A protein surface that mixes charged and oily side chains poses two chemical problems at once. A binder has to cover the nonpolar groups, and it has to offer partners to any charges it takes out of water. The largely helical site considered here, on a Mrr-like N-terminal domain-containing restriction system protein from Viridibacillus, was such a surface. Every effect described was computed from predicted structures, and none was confirmed by experiment.

Target sequence: MSNVNVVTPEVGLPERKIITNRLFEFLYLKERQVPIQDVYTAMANVFQLTTAQQKLTLKSGASLFENEVRNAHTELKKKEYTTSTAKRGFWSISEKGKKVYLHSRLKKFN

Starting antibody Fv: VH: EVQLLESGGGLVQPGGSLRLSCAASGFTSSNYLMSWVRQAPGKGLEWVSAIDPDDGDTYYADSVKGRFTISRDNSKNTLYLQMNSLRAEDTAVYYCAKLSVALEYWGQGTLVTVSS VL: DIQMTQSPSSLSASVGDRVTITCRASQSIASYLNWYQQKPGKAPKLLIYAAGNLHSGVPSRFSGSGSGTDFTLTISSLQPEDFATYYCQQDNYLTIITFGQGTKVEIK

A model of the two together, with the target as the first chain:
Amino acid sequence: MSNVNVVTPEVGLPERKIITNRLFEFLYLKERQVPIQDVYTAMANVFQLTTAQQKLTLKSGASLFENEVRNAHTELKKKEYTTSTAKRGFWSISEKGKKVYLHSRLKKFN
Amino acid sequence: EVQLLESGGGLVQPGGSLRLSCAASGFTSSNYLMSWVRQAPGKGLEWVSAIDPDDGDTYYADSVKGRFTISRDNSKNTLYLQMNSLRAEDTAVYYCAKLSVALEYWGQGTLVTVSS
Amino acid sequence: DIQMTQSPSSLSASVGDRVTITCRASQSIASYLNWYQQKPGKAPKLLIYAAGNLHSGVPSRFSGSGSGTDFTLTISSLQPEDFATYYCQQDNYLTIITFGQGTKVEIK
């Protein structure tokens, strides 16, 4: 219902745009920079990924889910919703991102 | 250090007006949803008004709509609440608060007493 | 409007007790539920945001849980400084923020 992001065992990984929206919300709620490994763990928990889903890989051997999370972050960064000044290995919401997120929440029911 | 300092409270007769101010420091208030929240003596918290950080749209609780006006002066990093047509039930401590993930920083409050 | 109902309205407890306060929303607010502590003569202080996220500087004995309509604030071992009034607050709808009526925690 309100949790449209739940992934079932018979479905692959969530769509990129859903991952991007949940990543934006997660970084907004943290207010400070977050280690990227902690973001991967948090996103896997948000989507209730099974061990099998987390073990899906690209041909290179890299995690498919983590790659999708990185691509979601790239989308946010292109819009300047995450900062380029975060410590290496960390992601952080930008001041612009906070403002945009608050505005979107104000308008979602009017 | 984030600080919010309310001022402008006092005693006023029913039908009167007051203007409250909230001076913000340690952050740029125009980047956040700034709100007024009030608390009548011995009662709980009641949200009053907010201003959108992006487009400046204003929002009001039904109990104050048409009588109160929230505004800001970005050059002074200051939030205002113009209160007109005051009623006894408007008697409360008025807090300004900064909303980000929640109402995380509050001022100390300023008391408004509406009494004959 | 979203009505927020806290339970109990008041309670008496001793230092070291586990205290549980509940908050029920009249309709789903997903996880947009915050908890505040207020002591007499002071402004409210944020404890927990988005149901279970501990605000910076808040002791780990405070925790929150729940989603949808039913939420819980827990103090695992009550301390002398925790005697206060606690409010839940929803902000799923930022244009209509609502608070619970409060729960007063008193010394037994």

Numbering runs sequentially along each chain. Binder residues carry the prefix VH or VL, and unprefixed residues belong to the target. In the starting model, CDR-H2 aspartates gathered around K107, CDR-H3 lay against Y28, L29 and E31, and CDR-L3 met the stretch from R105 to F109. Each candidate was built on the running best, initially this starting design, and compared with it.

The first candidate, VH D52L with VH D54R, came out far behind in the prediction. VH D52 had hydrogen-bonded to H103 and formed a salt bridge with K107, while VH D54 rested against H103. The mutations removed two negative charges and brought a positive one toward a lysine-rich surface. That mismatch was a plausible cause, but the model gave no reliable placement to check it against.

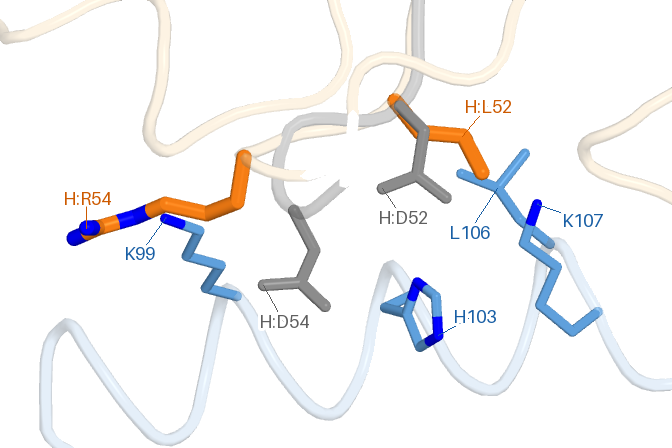
VH D52L and VH D54R laid onto the earlier pose near K99, H103, L106 and K107, with old side chains gray, new ones orange and target residues blue. Here and below, any dashes link polar atoms that lie close in one sampled model; some don't hold up in repeat predictions, and the text doesn't count them.

VH D55Y and VH V101L together also fell far behind. Tyrosine could not reproduce the salt bridge from VH D55 to K107, and leucine needed more room than the valine that had nestled against Y28, L29 and E31. With no trustworthy pose, lost charge could not be told from crowding.

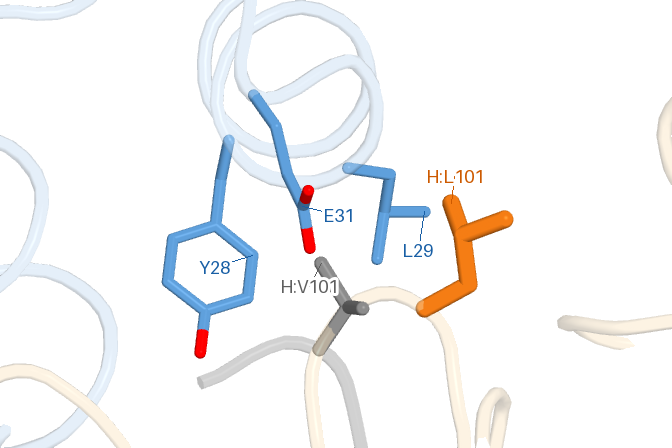
VH V101L beside Y28, L29 and E31.

Pairing VH N31V with VH D52N put the design far behind as well, its docking uncertain. VH N31 had only grazed E95, K99 and L102. Asparagine at VH 52 kept the shape of aspartate but lacked the charge that paired with K107. Both substitutions there had removed that charge, though neither was tested alone.

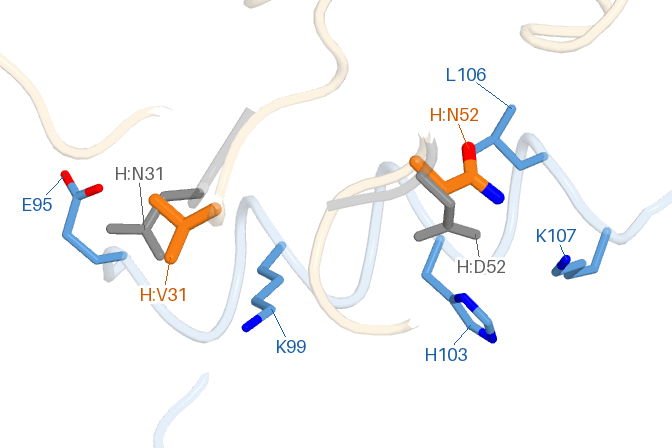
VH D52N and VH N31V laid onto the earlier pose near E95, K99, H103, L106 and K107.

The prediction left VH L33A with VL Y93W far behind. Alanine shortened a side chain that had leaned on L106, and tryptophan enlarged the ring beside F109. A gap at one spot or excess bulk at the other might have been responsible, but no dependable complex emerged.

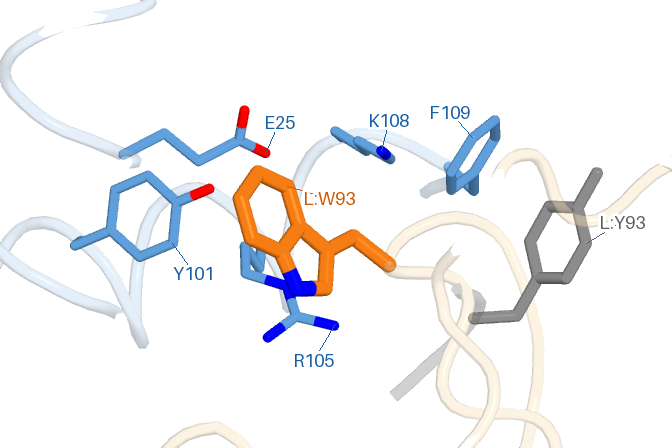
VL Y93W laid onto the earlier pose among E25, Y101, R105, K108 and F109.

Next came VL Y49W with VL D91E, which finished far behind. The framework residue VL Y49 had touched L29 and hydrogen-bonded to its backbone, while VL D91 held R105 through a salt bridge and a backbone hydrogen bond. Glutamate preserved the charge but moved it outward, and tryptophan replaced the hydroxyl-bearing ring with a larger one. Either could have upset the geometry, and the pose was left unresolved.

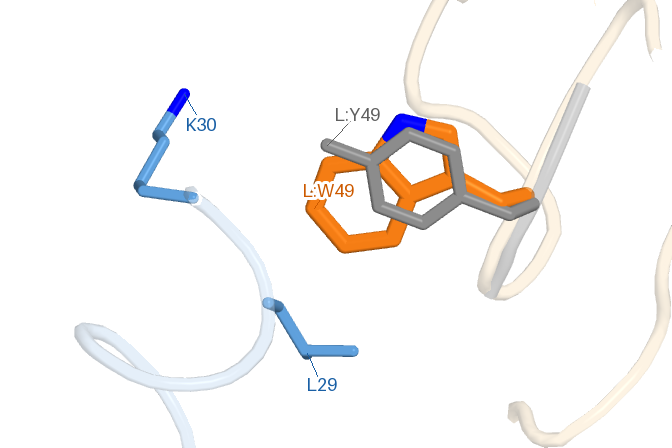
VL Y49W laid onto the earlier pose beside L29 and K30.

VL Y49F with VL L94V likewise trailed by a wide margin. Phenylalanine lacked the hydroxyl available for bonding to the L29 backbone, and valine had less reach than the leucine lying against R105 and L106. Conservative as both mutations looked, the model could no longer place the binder with confidence.

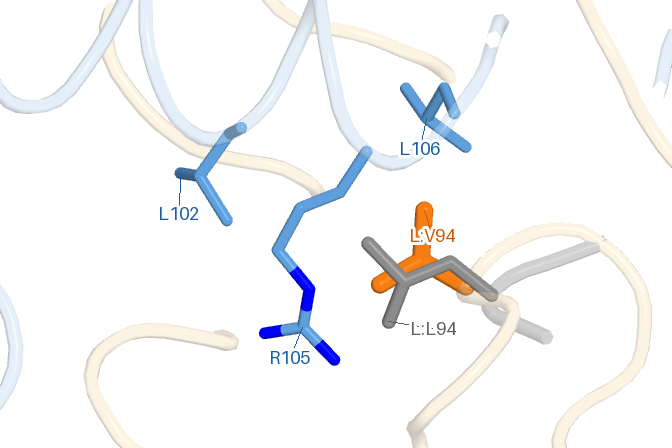
VL L94V laid onto the earlier pose near L102, R105 and L106.

With VH E104S and VL Y93N, the candidate came out ahead in the prediction. VH E104 had stood close to E31, acid against acid, whereas serine merely brushed it. Asparagine at VL 93 kept the contact with F109. VL Y49 and VL H55 now reached E31 and VL N53 hydrogen-bonded to K30, although VH D52 lost its bonds to H103 and K107. Relief of repulsion was a reasonable explanation, but the mutations were not separated. Both were carried into the new running best.

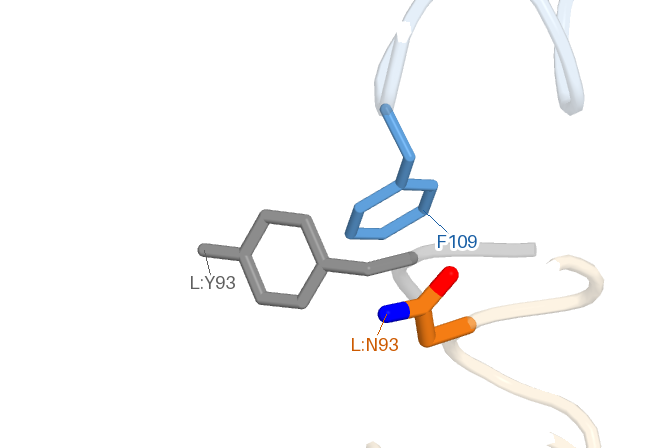
VL Y93N beside F109.

VH Y32N combined with VL N53F moved ahead in the prediction. Each mutation gave up a hydrogen bond, VH Y32 to E95 and VL N53 to K30. The new asparagine found no lasting partner, but the phenylalanine settled against R22, F26, A42, M43 and V46, a mostly nonpolar patch well suited to an aromatic ring. The pose shifted, and VH K98 gained a salt bridge with E31. Covering that patch probably outweighed the lost bonds, and the pair became part of the running best.

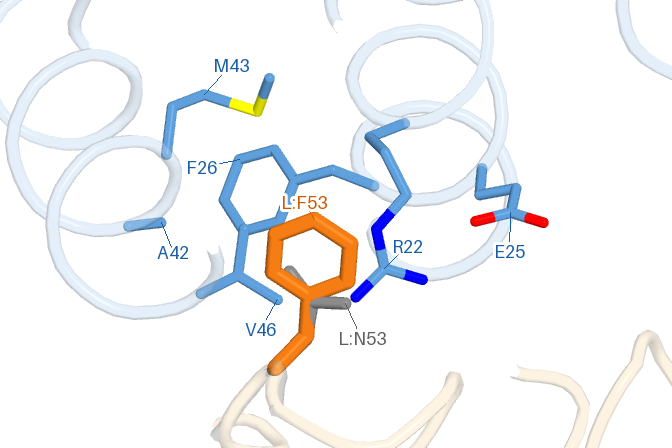
VL N53F with R22, E25, F26, A42, M43 and V46, the old binder laid onto the new pose.

A candidate carrying VH L33Y and VL A51S dropped far behind. Tyrosine still met L106, while serine lost the faint contact that alanine had made with R22. The binder moved, and VL Y49 lost both its packing against F26 and the hydrogen bond it had by then formed to that residue's backbone. The larger ring may have displaced the Fv, though the serine could also have contributed.

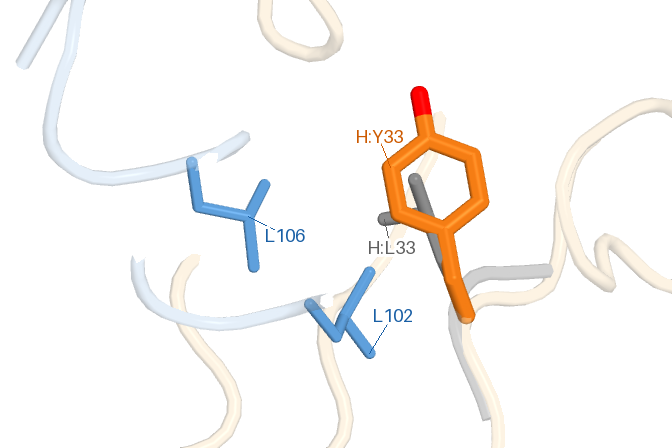
VH L33Y beside L102 and L106.

VL S31E with VL Y49H came out behind. Serine had skimmed R22, yet glutamate formed no steady contact despite its complementary charge. Histidine hydrogen-bonded to the L29 backbone but gave up tyrosine's bond to the F26 backbone and its packing with F26 and L29. All the replacements at VL 49 had now appeared in losing pairs, suggesting that tyrosine's ring size and hydroxyl mattered together.

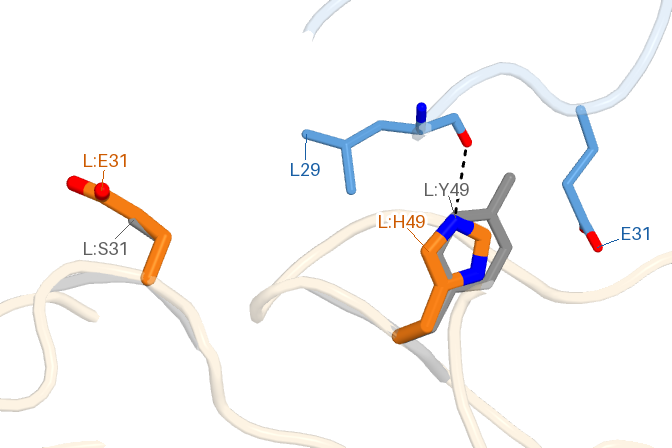
VL Y49H and VL S31E near L29 and E31, the old binder laid onto the new pose.

The prediction also put VH S100T with VL G52T behind. Threonine at VH 100 exchanged packing against Y28 for a backbone hydrogen bond to it, and threonine at VL 52 lost glycine's glancing contacts with R22 and V46. As the pose shifted, VL Y49 parted from F26 and VL A50 lost its backbone hydrogen bond to R22. Branched side chains may have fitted poorly in these close quarters.

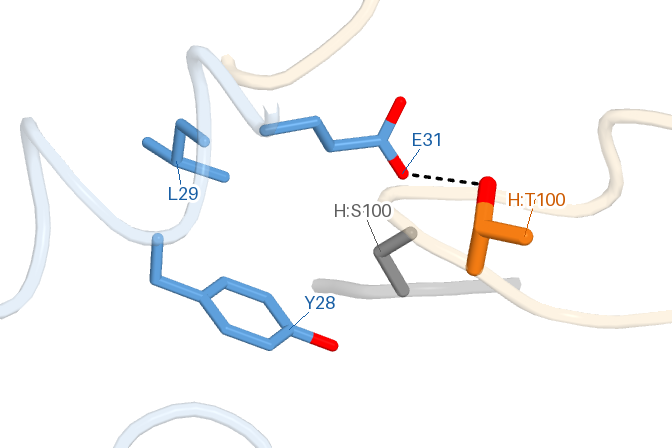
VH S100T beside Y28, L29 and E31.

VH Y59F and VL T95A left the design behind the running best. VH Y59 had no stable target contact by this stage, whereas phenylalanine lay against L106 and K108. VL 95 remained at the fringe of L106, and further contacts appeared with L102 and R105. The contacts did not explain the setback.

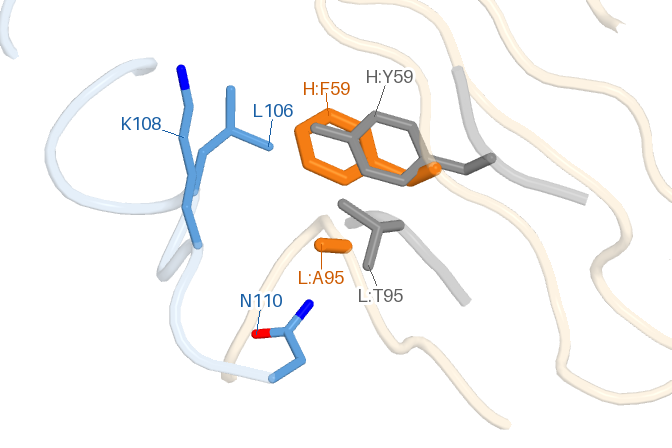
VH Y59F and VL T95A near L106, K108 and N110.

Far behind in the prediction was the combination of VL S56Y and VL N93V. Tyrosine traded serine's passing contact with K30 for packing against R32, but valine lost F109 and only just reached K108. The new contact at the edge apparently did not compensate for that loss.

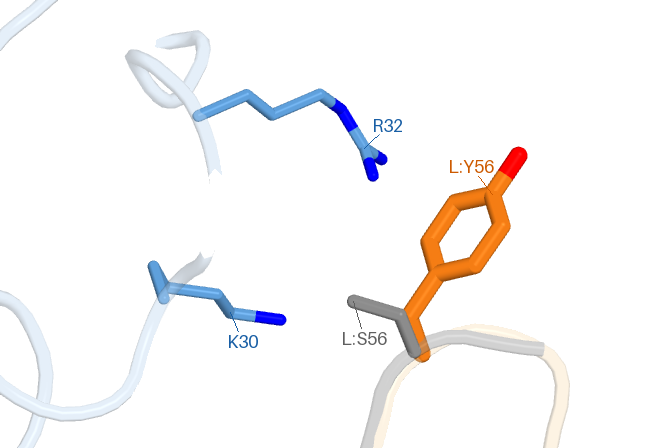
VL S56Y near K30 and R32.

Changing the same positions to VL S56Q and VL N93L gave a candidate that came out behind, by a smaller margin. Glutamine scarcely reached R32, and leucine had no persistent contact where asparagine had met F109. Both aliphatic replacements had thus lost F109, so being hydrophobic did not seem sufficient at VL 93, although VL 56 had changed each time too.

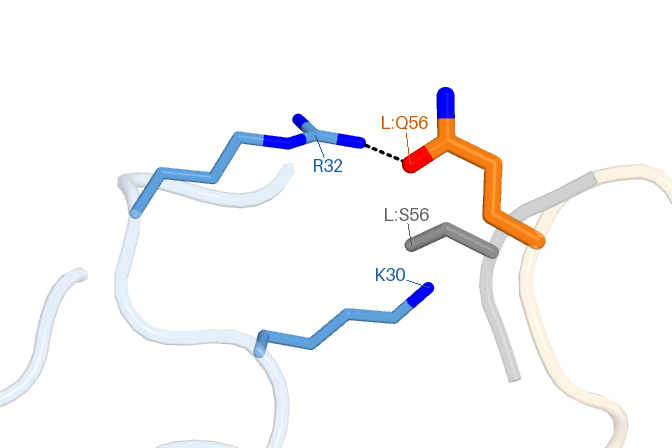
VL S56Q near K30 and R32.

VH N32Y with VH P53L came out ahead in the prediction. The restored tyrosine lightly touched Y28 and L102, and leucine lost proline's contact with L102. The gains appeared at neighbouring VH N31, which now hydrogen-bonded to E95, formed a backbone hydrogen bond with Y28 and rested against K98. The mutations may have acted indirectly by repositioning CDR-H1. Both were kept in the running best.

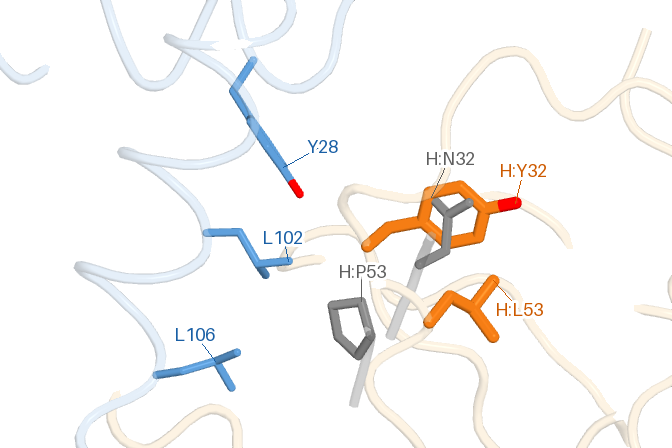
VH P53L and VH N32Y near Y28, L102 and L106.

VL F53V with VL N92Y landed far behind. Valine kept none of phenylalanine's contacts with the patch around F26, while tyrosine reached F109 from a position that had only grazed R105. The pose shifted, bringing CDR-H2 onto H103 but breaking the salt bridge between VH K98 and E31 and the bond between VH N31 and Y28. This supported the inference that the ring at VL 53 helped anchor the arrangement.

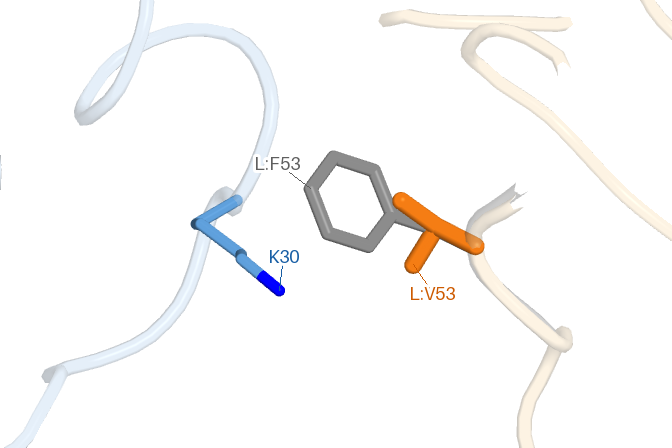
VL F53V near K30, the old binder laid onto the new pose.

The best design overall therefore carried VH P53L, VH E104S, VL N53F and VL Y93N, with VH 32 back at its original tyrosine. It came out far ahead of the start in the prediction, with a moderately confident modelled interface.

Final antibody Fv: VH: EVQLLESGGGLVQPGGSLRLSCAASGFTSSNYLMSWVRQAPGKGLEWVSAIDLDDGDTYYADSVKGRFTISRDNSKNTLYLQMNSLRAEDTAVYYCAKLSVALSYWGQGTLVTVSS VL: DIQMTQSPSSLSASVGDRVTITCRASQSIASYLNWYQQKPGKAPKLLIYAAGFLHSGVPSRFSGSGSGTDFTLTISSLQPEDFATYYCQQDNNLTIITFGQGTKVEIK

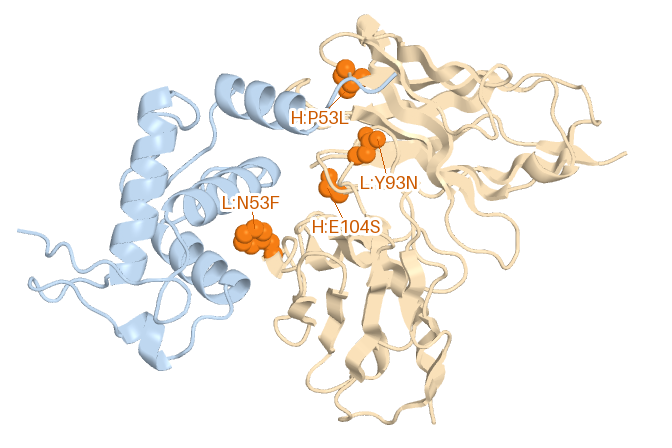
The whole final complex, with the target pale blue, the binder pale orange and side chains that differ from the start shown as orange spheres.

For this target, the predictions favored an aromatic ring at VL 53 over the patch formed by R22, F26, A42, M43 and V46, supported by tyrosine at VL 49 against F26 and L29. They favored moderately sized nonpolar side chains in the middle, with VH V101 against Y28 and L29, and VH L33 and VL L94 against L106. Around these lay matched charges, with VL D91 at R105, VH D54 at K99, VH D55 and VH D57 at K108, and VH K98 at E31. Asparagines served at VH 31, beside Y28 and E95, and at VL 93, beside F109.

The predictions argued against an acid at VH 104 facing E31, stripping acids from CDR-H2, resizing VH L33, replacing VL Y49, shrinking VL F53, and placing valine or leucine at VL 93. Since every mutation came with a partner, these preferences remained inferences, best supported where several candidates agreed.